Designing a minibinder against a gamma-glutamylcyclotransferase AIG2-like protein

A phenylalanine on a surface loop marked the site, with other nonpolar side chains beside it and a run of acidic residues nearby. It belonged to the target, a gamma-glutamylcyclotransferase AIG2-like domain-containing protein from Alphaproteobacteria.

Target sequence: MTKPPVQAGDLFVFYGLLKLGAAGQPAELPLGTAGAFGAPCRFRGRMVDLGGFPGVVAGDELCHGIRWKLDDVSIVDPMDDFEDVTDDPATSLYIRTRIPLCDDTGNETGETAWIYWYNKPVDGFSPVADGNWPLDAGKTRK

Starting binder, 79 residues: QSEAAKILEQLKNPGKRQKLAHVAQQYPNVDRVFRELVARLPPEEREDVRRAYEGLPEDEKPAFARALEVHVRRLEAAR

Backbone model:
Amino acid sequence: MTKPPVQAGDLFVFYGLLKLGAAGQPAELPLGTAGAFGAPCRFRGRMVDLGGFPGVVAGDELCHGIRWKLDDVSIVDPMDDFEDVTDDPATSLYIRTRIPLCDDTGNETGETAWIYWYNKPVDGFSPVADGNWPLDAGKTRK
Amino acid sequence: QSEAAKILEQLKNPGKRQKLAHVAQQYPNVDRVFRELVARLPPEEREDVRRAYEGLPEDEKPAFARALEVHVRRLEAAR
């Protein structure tokens, strides 16, 4: 078992396609019934545009996310599948790990949240403005 | 249903398709990767998977191959 354990009540921060209302959010994931979206939040990282979806790696920028509180743990495997998280971290697109959350001023709130941390090189990708992936980003042109 | 159908369903989601294609950019030769993956499948899955892949537009084949790789790796890890 290579993935860290997750429990009901655990907090996630979503910053990309899993955000409430995001273009490209998978309709087959019942995020609204398997958990509850909460207030916006911030976290430290470096967000890049990967060509229709974002990735966050280590960095000091104050990125934007939205809280999601896990209720039904059975959604975790399908969420990991959507994020191309595999049983071998060396081949995973993202790694599910924990980070501290921040408020709008950059102070830690005391909360820790699971995040889908990007696990591939970022050389050559453009930064996402203000570390804030727009809900309608990633729509295909025509 | 069949594994081929499950992979094709994933490709209908634009976000999932983009993520699969993104990973597949590292493949040096998509068709060769695909053939190697098919050889690692249970025999009963091979024809349906091959038919689905061959019926795709060329620009969708890399994403299919990545989704297939994930399936094959999951099968092998379960042993």

All structures and effects on binding were computed predictions rather than measurements. The binder's second helix lay against that phenylalanine, target Phe53, while its fifth helix faced target Asp81, Asp84 and Asp88. Each variant was made from the parent sequence, meaning the best design up to that point. Substituted residues always belonged to the binder, and their contact partners to the target.

1. Val70Lys replaced a fifth-helix valine that only grazed target Asp84 and Thr86. Once it was introduced, the predicted interaction strengthened, and the variant became the parent sequence. The lysine formed salt bridges with target Asp81 and Asp84, suggesting that a long, positive side chain suited this acidic patch better than a short, nonpolar one.

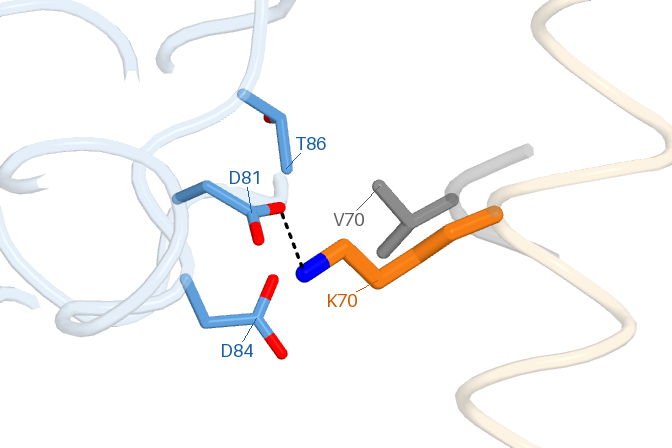
Val70Lys, with the old side chain in gray, the new one in orange and target Asp81, Asp84 and Thr86 in blue. In every panel, a dashed line is a polar contact in that particular model; the text counts only contacts that most of the models share.

2. Lys19Ile replaced a second-helix lysine that lay against target Phe53, Phe82 and Leu93 and formed a salt bridge with Glu83. The prediction was a probable improvement, and the substitution was kept. Isoleucine retained only the two phenylalanine contacts. Burying a charge among aromatic rings may have cost more than the salt bridge repaid.

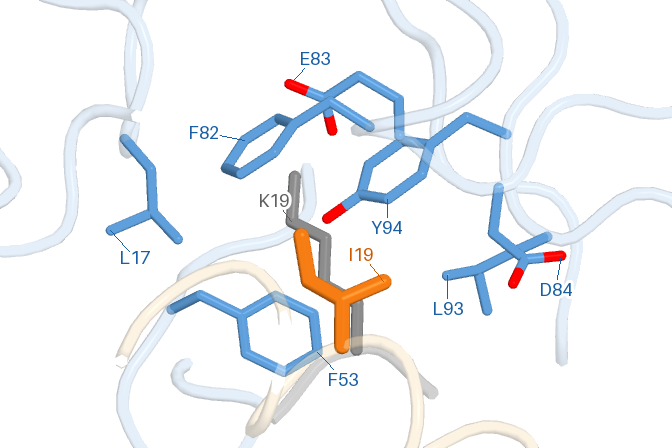
Lys19Ile among target Phe53, Phe82, Glu83 and Leu93.

3. His22Arg+Val23Leu+Gln26Leu altered the second helix. His22 had touched target Leu50, Phe53, Leu93 and Phe125 and hydrogen-bonded to Tyr118, Val23 had met Asp84 and Leu93, and Gln26 had brushed Lys120. The set seemed to leave predicted affinity far lower and was dropped. No reliable complex emerged, so a poor fit of arginine in the nonpolar pocket was only one possible cause.

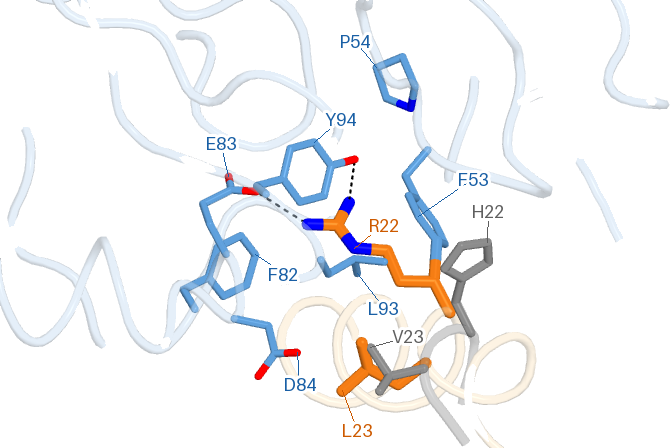
His22Arg and Val23Leu near target Phe53, Asp84 and Leu93.

4. Gln18Leu+Ile19Lys+Val33Thr+Lys70Val restored the original residues at 19 and 70, and changed both Gln18, which rested on target Gly52 and Phe53, and Val33, off the interface in the third helix. With these in place, modelled binding weakened, and the parent sequence stood. Leu18 kept the glutamine's contacts, whereas Val70 lost both salt bridges. The two reversions were the likeliest cause.

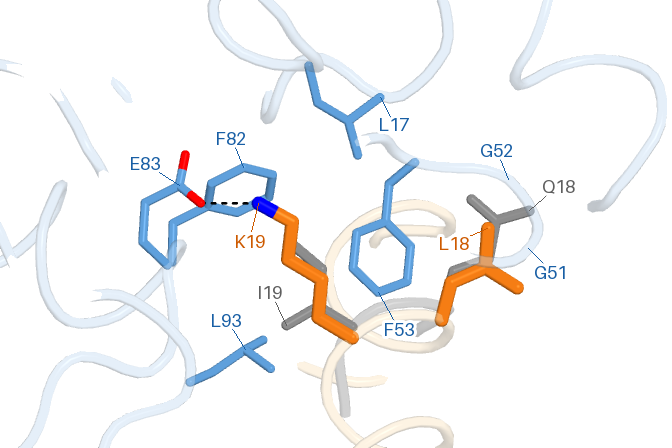
Ile19Lys and Gln18Leu beside target Gly52, Phe53, Phe82 and Glu83.

5. Gln18Asn shortened the second-helix amide lying on target Gly52 and Phe53. The computed result was a probable wash, and the variant was not adopted. Asparagine still reached Phe53, so the lost Gly52 contact apparently mattered little.

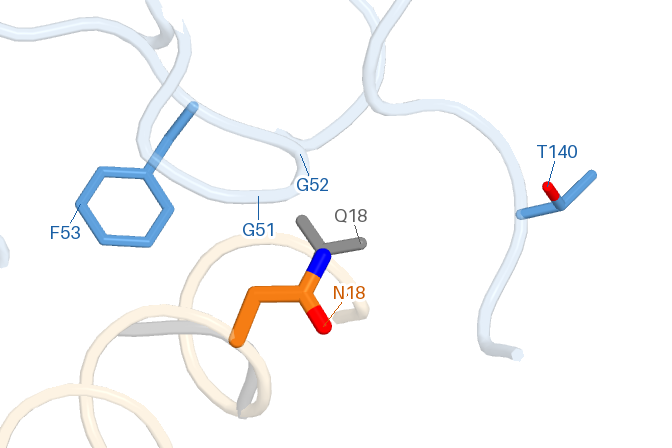
Gln18Asn beside target Gly52, Phe53 and Thr140.

6. Gln18Asn+Ala24Gly+His71Tyr combined the same shortening with changes to second- and fifth-helix residues that lacked steady target contacts. It appeared to leave predicted affinity higher, and all three were carried forward. Asn18 now touched target Phe53, Arg141 and Lys142 and hydrogen-bonded to the backbone of Thr140 and Lys142, engaging the target's C-terminal tail. Because asparagine alone had not done this, Gly24 or Tyr71 may have helped indirectly, although neither gained a contact.

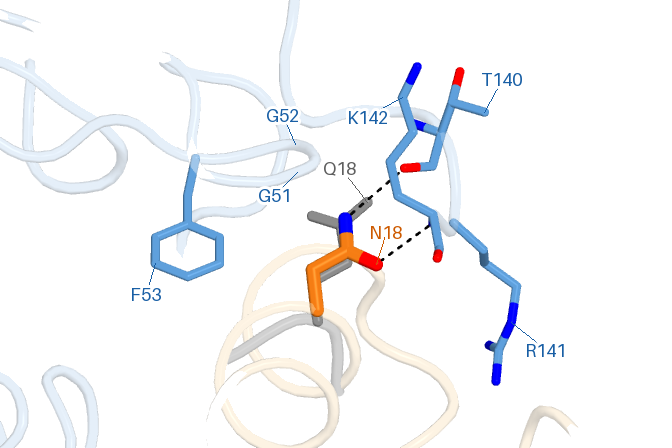
Gln18Asn with target Phe53, Thr140, Arg141 and Lys142.

7. His22Phe replaced the histidine in the nonpolar pocket, which hydrogen-bonded to target Tyr118 and the Leu50 backbone. After the exchange, the predicted interaction persisted essentially unaltered, and the parent sequence was retained. Phenylalanine nestled against target Leu50, Phe53, Leu93, Tyr118 and Phe125, and this packing plausibly offset the lost hydrogen bonds.

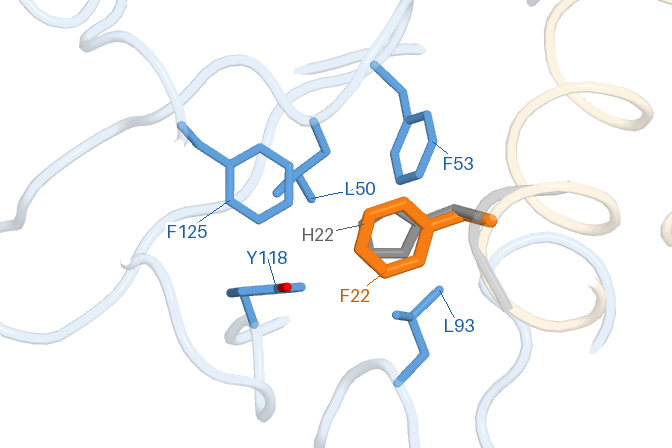
His22Phe among target Leu50, Phe53, Leu93, Tyr118 and Phe125.

8. Gly15Leu+Lys16Ile+Asn18Thr changed the start of the second helix. Gly15 had skimmed target Leu17, Gly24, Phe82 and Gly138, Lys16 had paired with Asp81 and leaned on Phe82, and Asn18 had held the tail. A large impairment was predicted, and the set was discarded. The binder could not be placed with confidence. Crowding at position 15 and lost polar contacts were both plausible reasons.

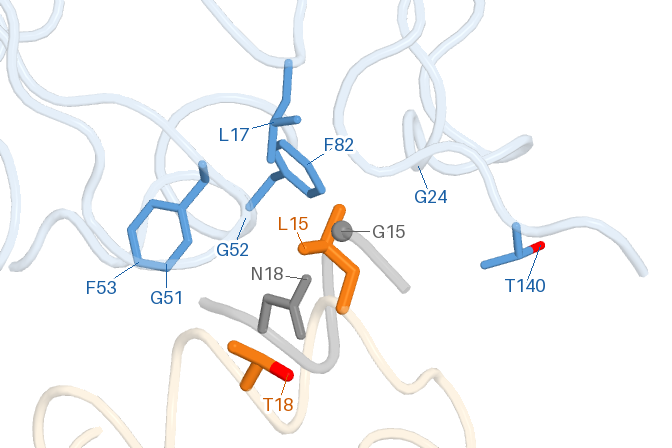
Asn18Thr and Gly15Leu near target Leu17, Phe53, Phe82 and Thr140.

9. Leu11Arg changed a first-helix residue whose backbone hydrogen-bonded to target Arg141. It seemed to leave expected affinity far lower, so leucine stayed. Arg11 made no lasting target contact, and binder Val23 lost touch with target Asp84. Since the missing hydrogen bond had come from the backbone, the leucine side chain may have served to position this part of the helix.

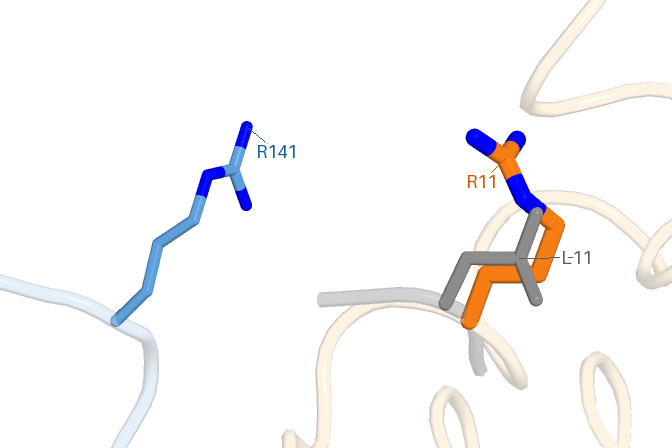
Leu11Arg near target Arg141.

10. Gly15Leu+Ile19Leu+Leu20Asn+His22Met altered the closely approaching glycine, the isoleucine on target Phe53 and Phe82, a leucine grazing Asp84, and the pocket histidine. Once these were introduced, the modelled interaction weakened sharply, and none was kept. Without a trustworthy complex the cause remained open, although Gly15Leu, shared with variant 8, again suggested crowding.

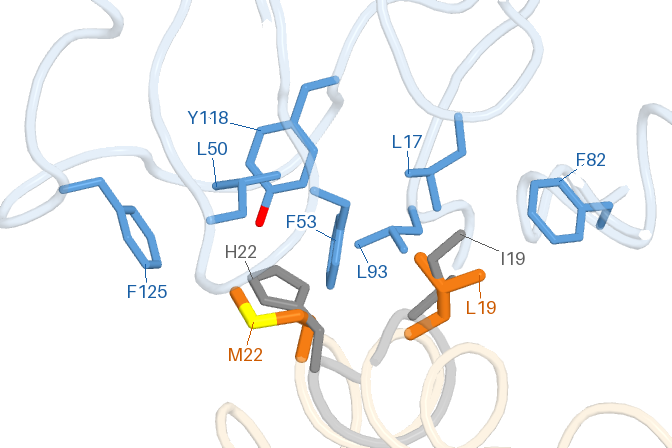
His22Met and Ile19Leu among target Leu50, Phe53, Phe82 and Tyr118.

11. Ile7Leu+His22Phe+Gln25Arg+Arg40Lys changed the pocket histidine and three residues without stable target contacts, one in each of the first three helices. The prediction was a probable improvement, and this became the parent sequence. Phe22 packed as in variant 7, Arg25 hydrogen-bonded to the backbone of target Lys142, and Leu7 and Lys40 stayed off the interface. As His22Phe alone had been neutral, the added hold on the tail was a reasonable explanation, though it was not isolated.

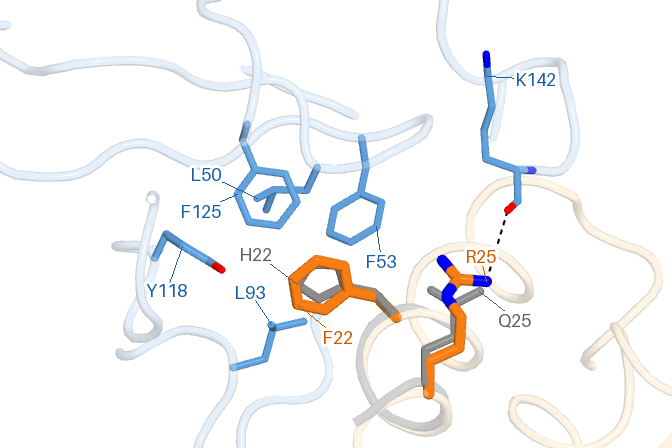
His22Phe and Gln25Arg with target Phe53, Tyr118, Phe125 and Lys142.

12. Arg66Asp reversed the charge of a fifth-helix residue that formed a salt bridge with target Asp84. It appeared to leave computed affinity far lower and was rejected. Asp66 sat close to the like-charged Asp84, and binder Lys70 lost its bonds to target Asp81. Repulsion probably disturbed the helix's wider fit against the acidic patch.

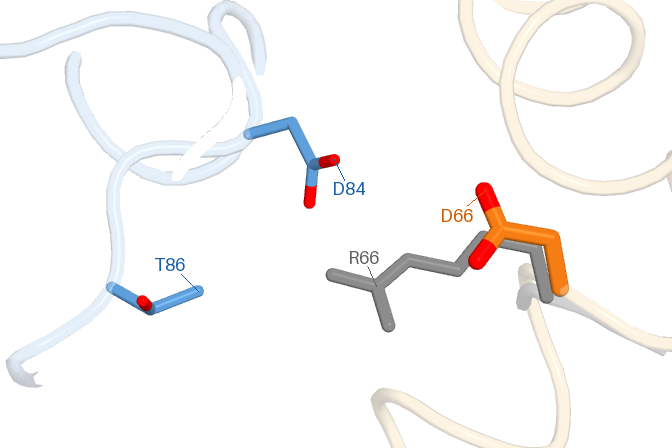
Arg66Asp beside target Asp84 and Thr86.

13. Gly15Asp+Phe22Tyr+Arg25Tyr+Arg66Lys changed the glycine near target Phe82, the pocket ring, and the arginines bonded to target Lys142 and Asp84. With all four present, predicted binding weakened greatly, and the parent sequence stood. No dependable arrangement was found. A charged side chain at 15 might have fitted poorly, but its effect could not be separated from the others.

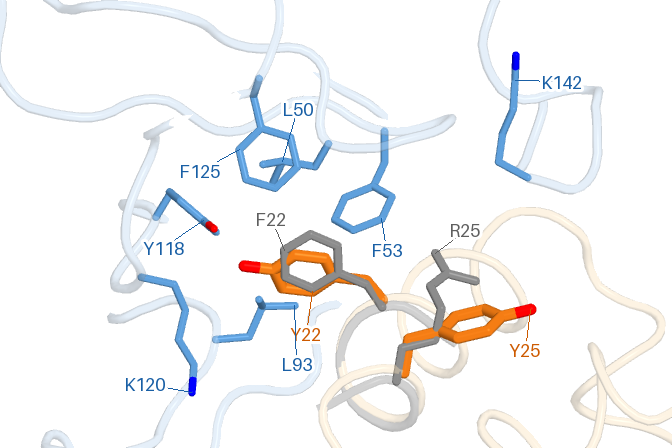
Phe22Tyr and Arg25Tyr, laid onto the parent's pose, near target Phe53, Tyr118 and Lys142.

14. Asn18Glu+Ile19Lys+Lys70Val replaced residues contacting the target's tail, phenylalanine pair and acidic patch, respectively. The computed outcome was a probable large impairment, and the variant was set aside. Glu18 kept only target Phe53, Val70 lost the salt bridges, and binder Leu11 released target Arg141. Gains such as the pairing of Lys19 with target Glu83 apparently could not compensate.

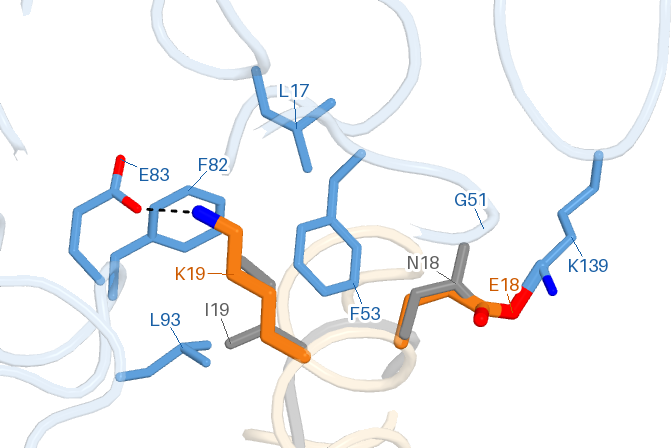
Ile19Lys and Asn18Glu near target Phe53, Phe82, Glu83 and Lys139.

15. Leu11Trp+Lys12Trp+Asn18Tyr put aromatic rings at three positions that had met target Arg141, Lys12 only lightly. This seemed to leave predicted affinity much lower, and it was not carried forward. The binder's placement was too uncertain to read contacts from, though the bulky rings may have left the tail no room.

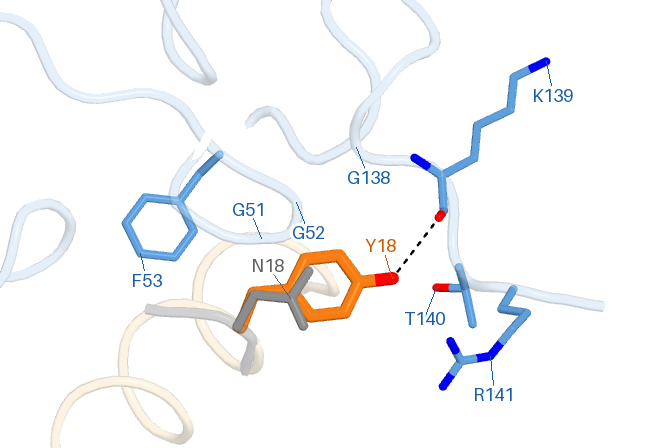
Asn18Tyr beside target Phe53, Thr140 and Arg141.

16. Asn18Val+Ile19Lys+Gln26Leu replaced the tail-binding asparagine, the isoleucine on target Phe53 and Phe82, and a glutamine by then lacking any steady contact. Once they were introduced, the predicted interaction weakened, and the parent sequence remained. Leu26 reached target Lys120, but Val18, whose side chain could not hydrogen-bond, touched only Phe53. Both the released tail and the charge at 19 probably contributed.

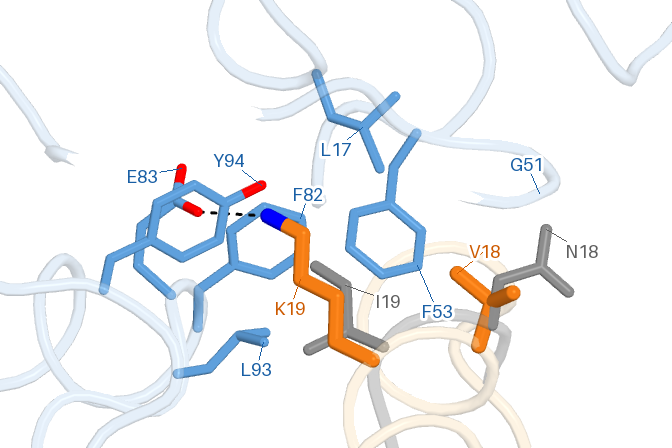
Ile19Lys and Asn18Val near target Phe53, Phe82 and Glu83.

17. Ile19Lys alone changed the residue resting on target Phe53 and Phe82. The prediction was a probable impairment, so isoleucine was retained. Lysine kept both contacts and added target Leu93 and a salt bridge with Glu83, with no changes elsewhere. This mirrored variant 2 and supported the inference that stripping water from a charge here outweighed the extra contacts.

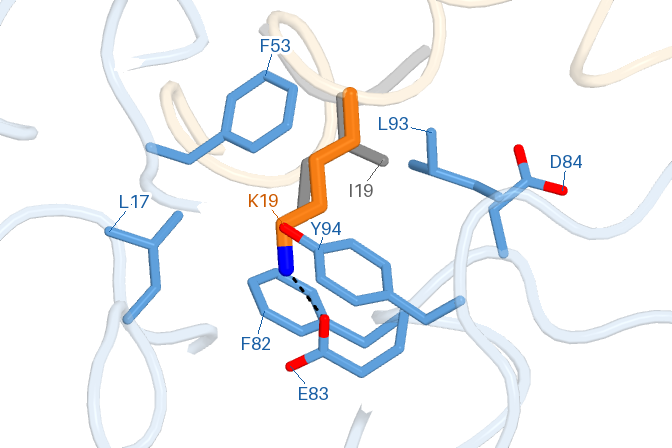
Ile19Lys among target Phe53, Phe82, Glu83 and Leu93.

18. Leu11Pro+Lys12Met+Glu60Leu altered three partners of target Arg141, which had met it through a backbone hydrogen bond, a glancing contact and a fifth-helix salt bridge, respectively. The set appeared to leave modelled affinity far lower and was dropped. Only Leu60 still brushed Arg141, and binder Asn18 no longer packed against target Lys142. Lost charge pairing, or distortion of the first helix by proline, could have loosened the tail.

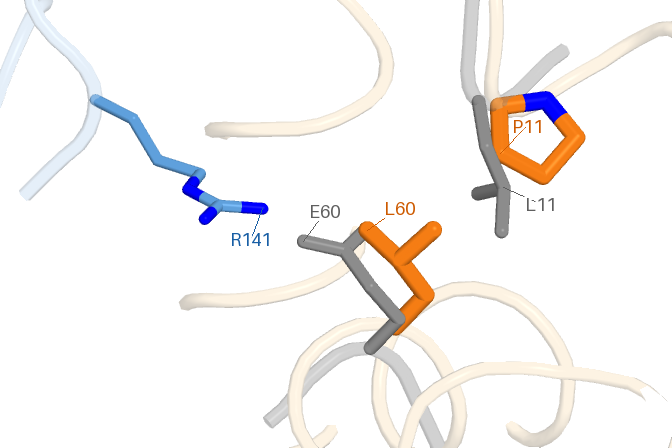
Glu60Leu and Leu11Pro around target Arg141.

The best design overall was variant 11, predicted to bind far better than the start and modelled with a confident interface. It carried Ile7Leu+Gln18Asn+Lys19Ile+His22Phe+Ala24Gly+Gln25Arg+Arg40Lys+Val70Lys+His71Tyr.

Final sequence: QSEAAKLLEQLKNPGKRNILAFVGRQYPNVDRVFRELVAKLPPEEREDVRRAYEGLPEDEKPAFARALEKYVRRLEAAR

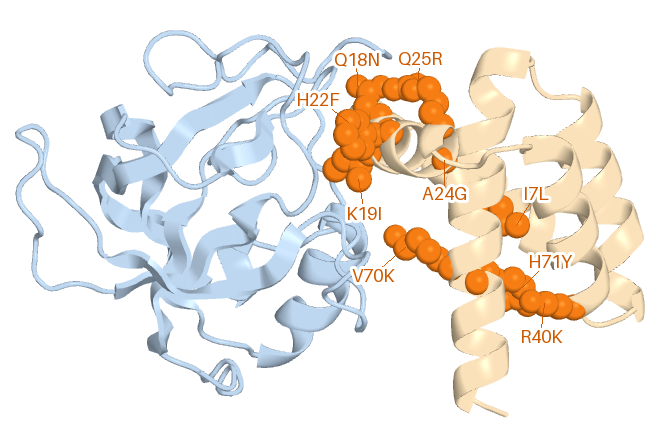
The final complex, with the target in pale blue, the binder in pale orange and side chains differing from the start as orange spheres.

The predictions favored a binder that matched three target surfaces. Around target Phe53, they preferred nonpolar isoleucine to lysine at binder position 19 and accepted either histidine or phenylalanine at 22. Opposite target Asp81 and Asp84, they favored long, positive side chains, namely binder Lys16, Arg66 and Lys70. At the target's tail, they favored hydrogen bonds from binder Asn18 and Arg25 to the backbone, with binder Leu11 and Glu60 holding target Arg141, although most of this evidence came from combined substitutions.

The clearest things to avoid in the binder were lysine at 19, aspartate at 66 and arginine at 11, each of which lowered predicted binding by itself. Replacing binder Gly15 always accompanied a large predicted loss, so keeping glycine there appeared prudent, even though that position was never tested alone.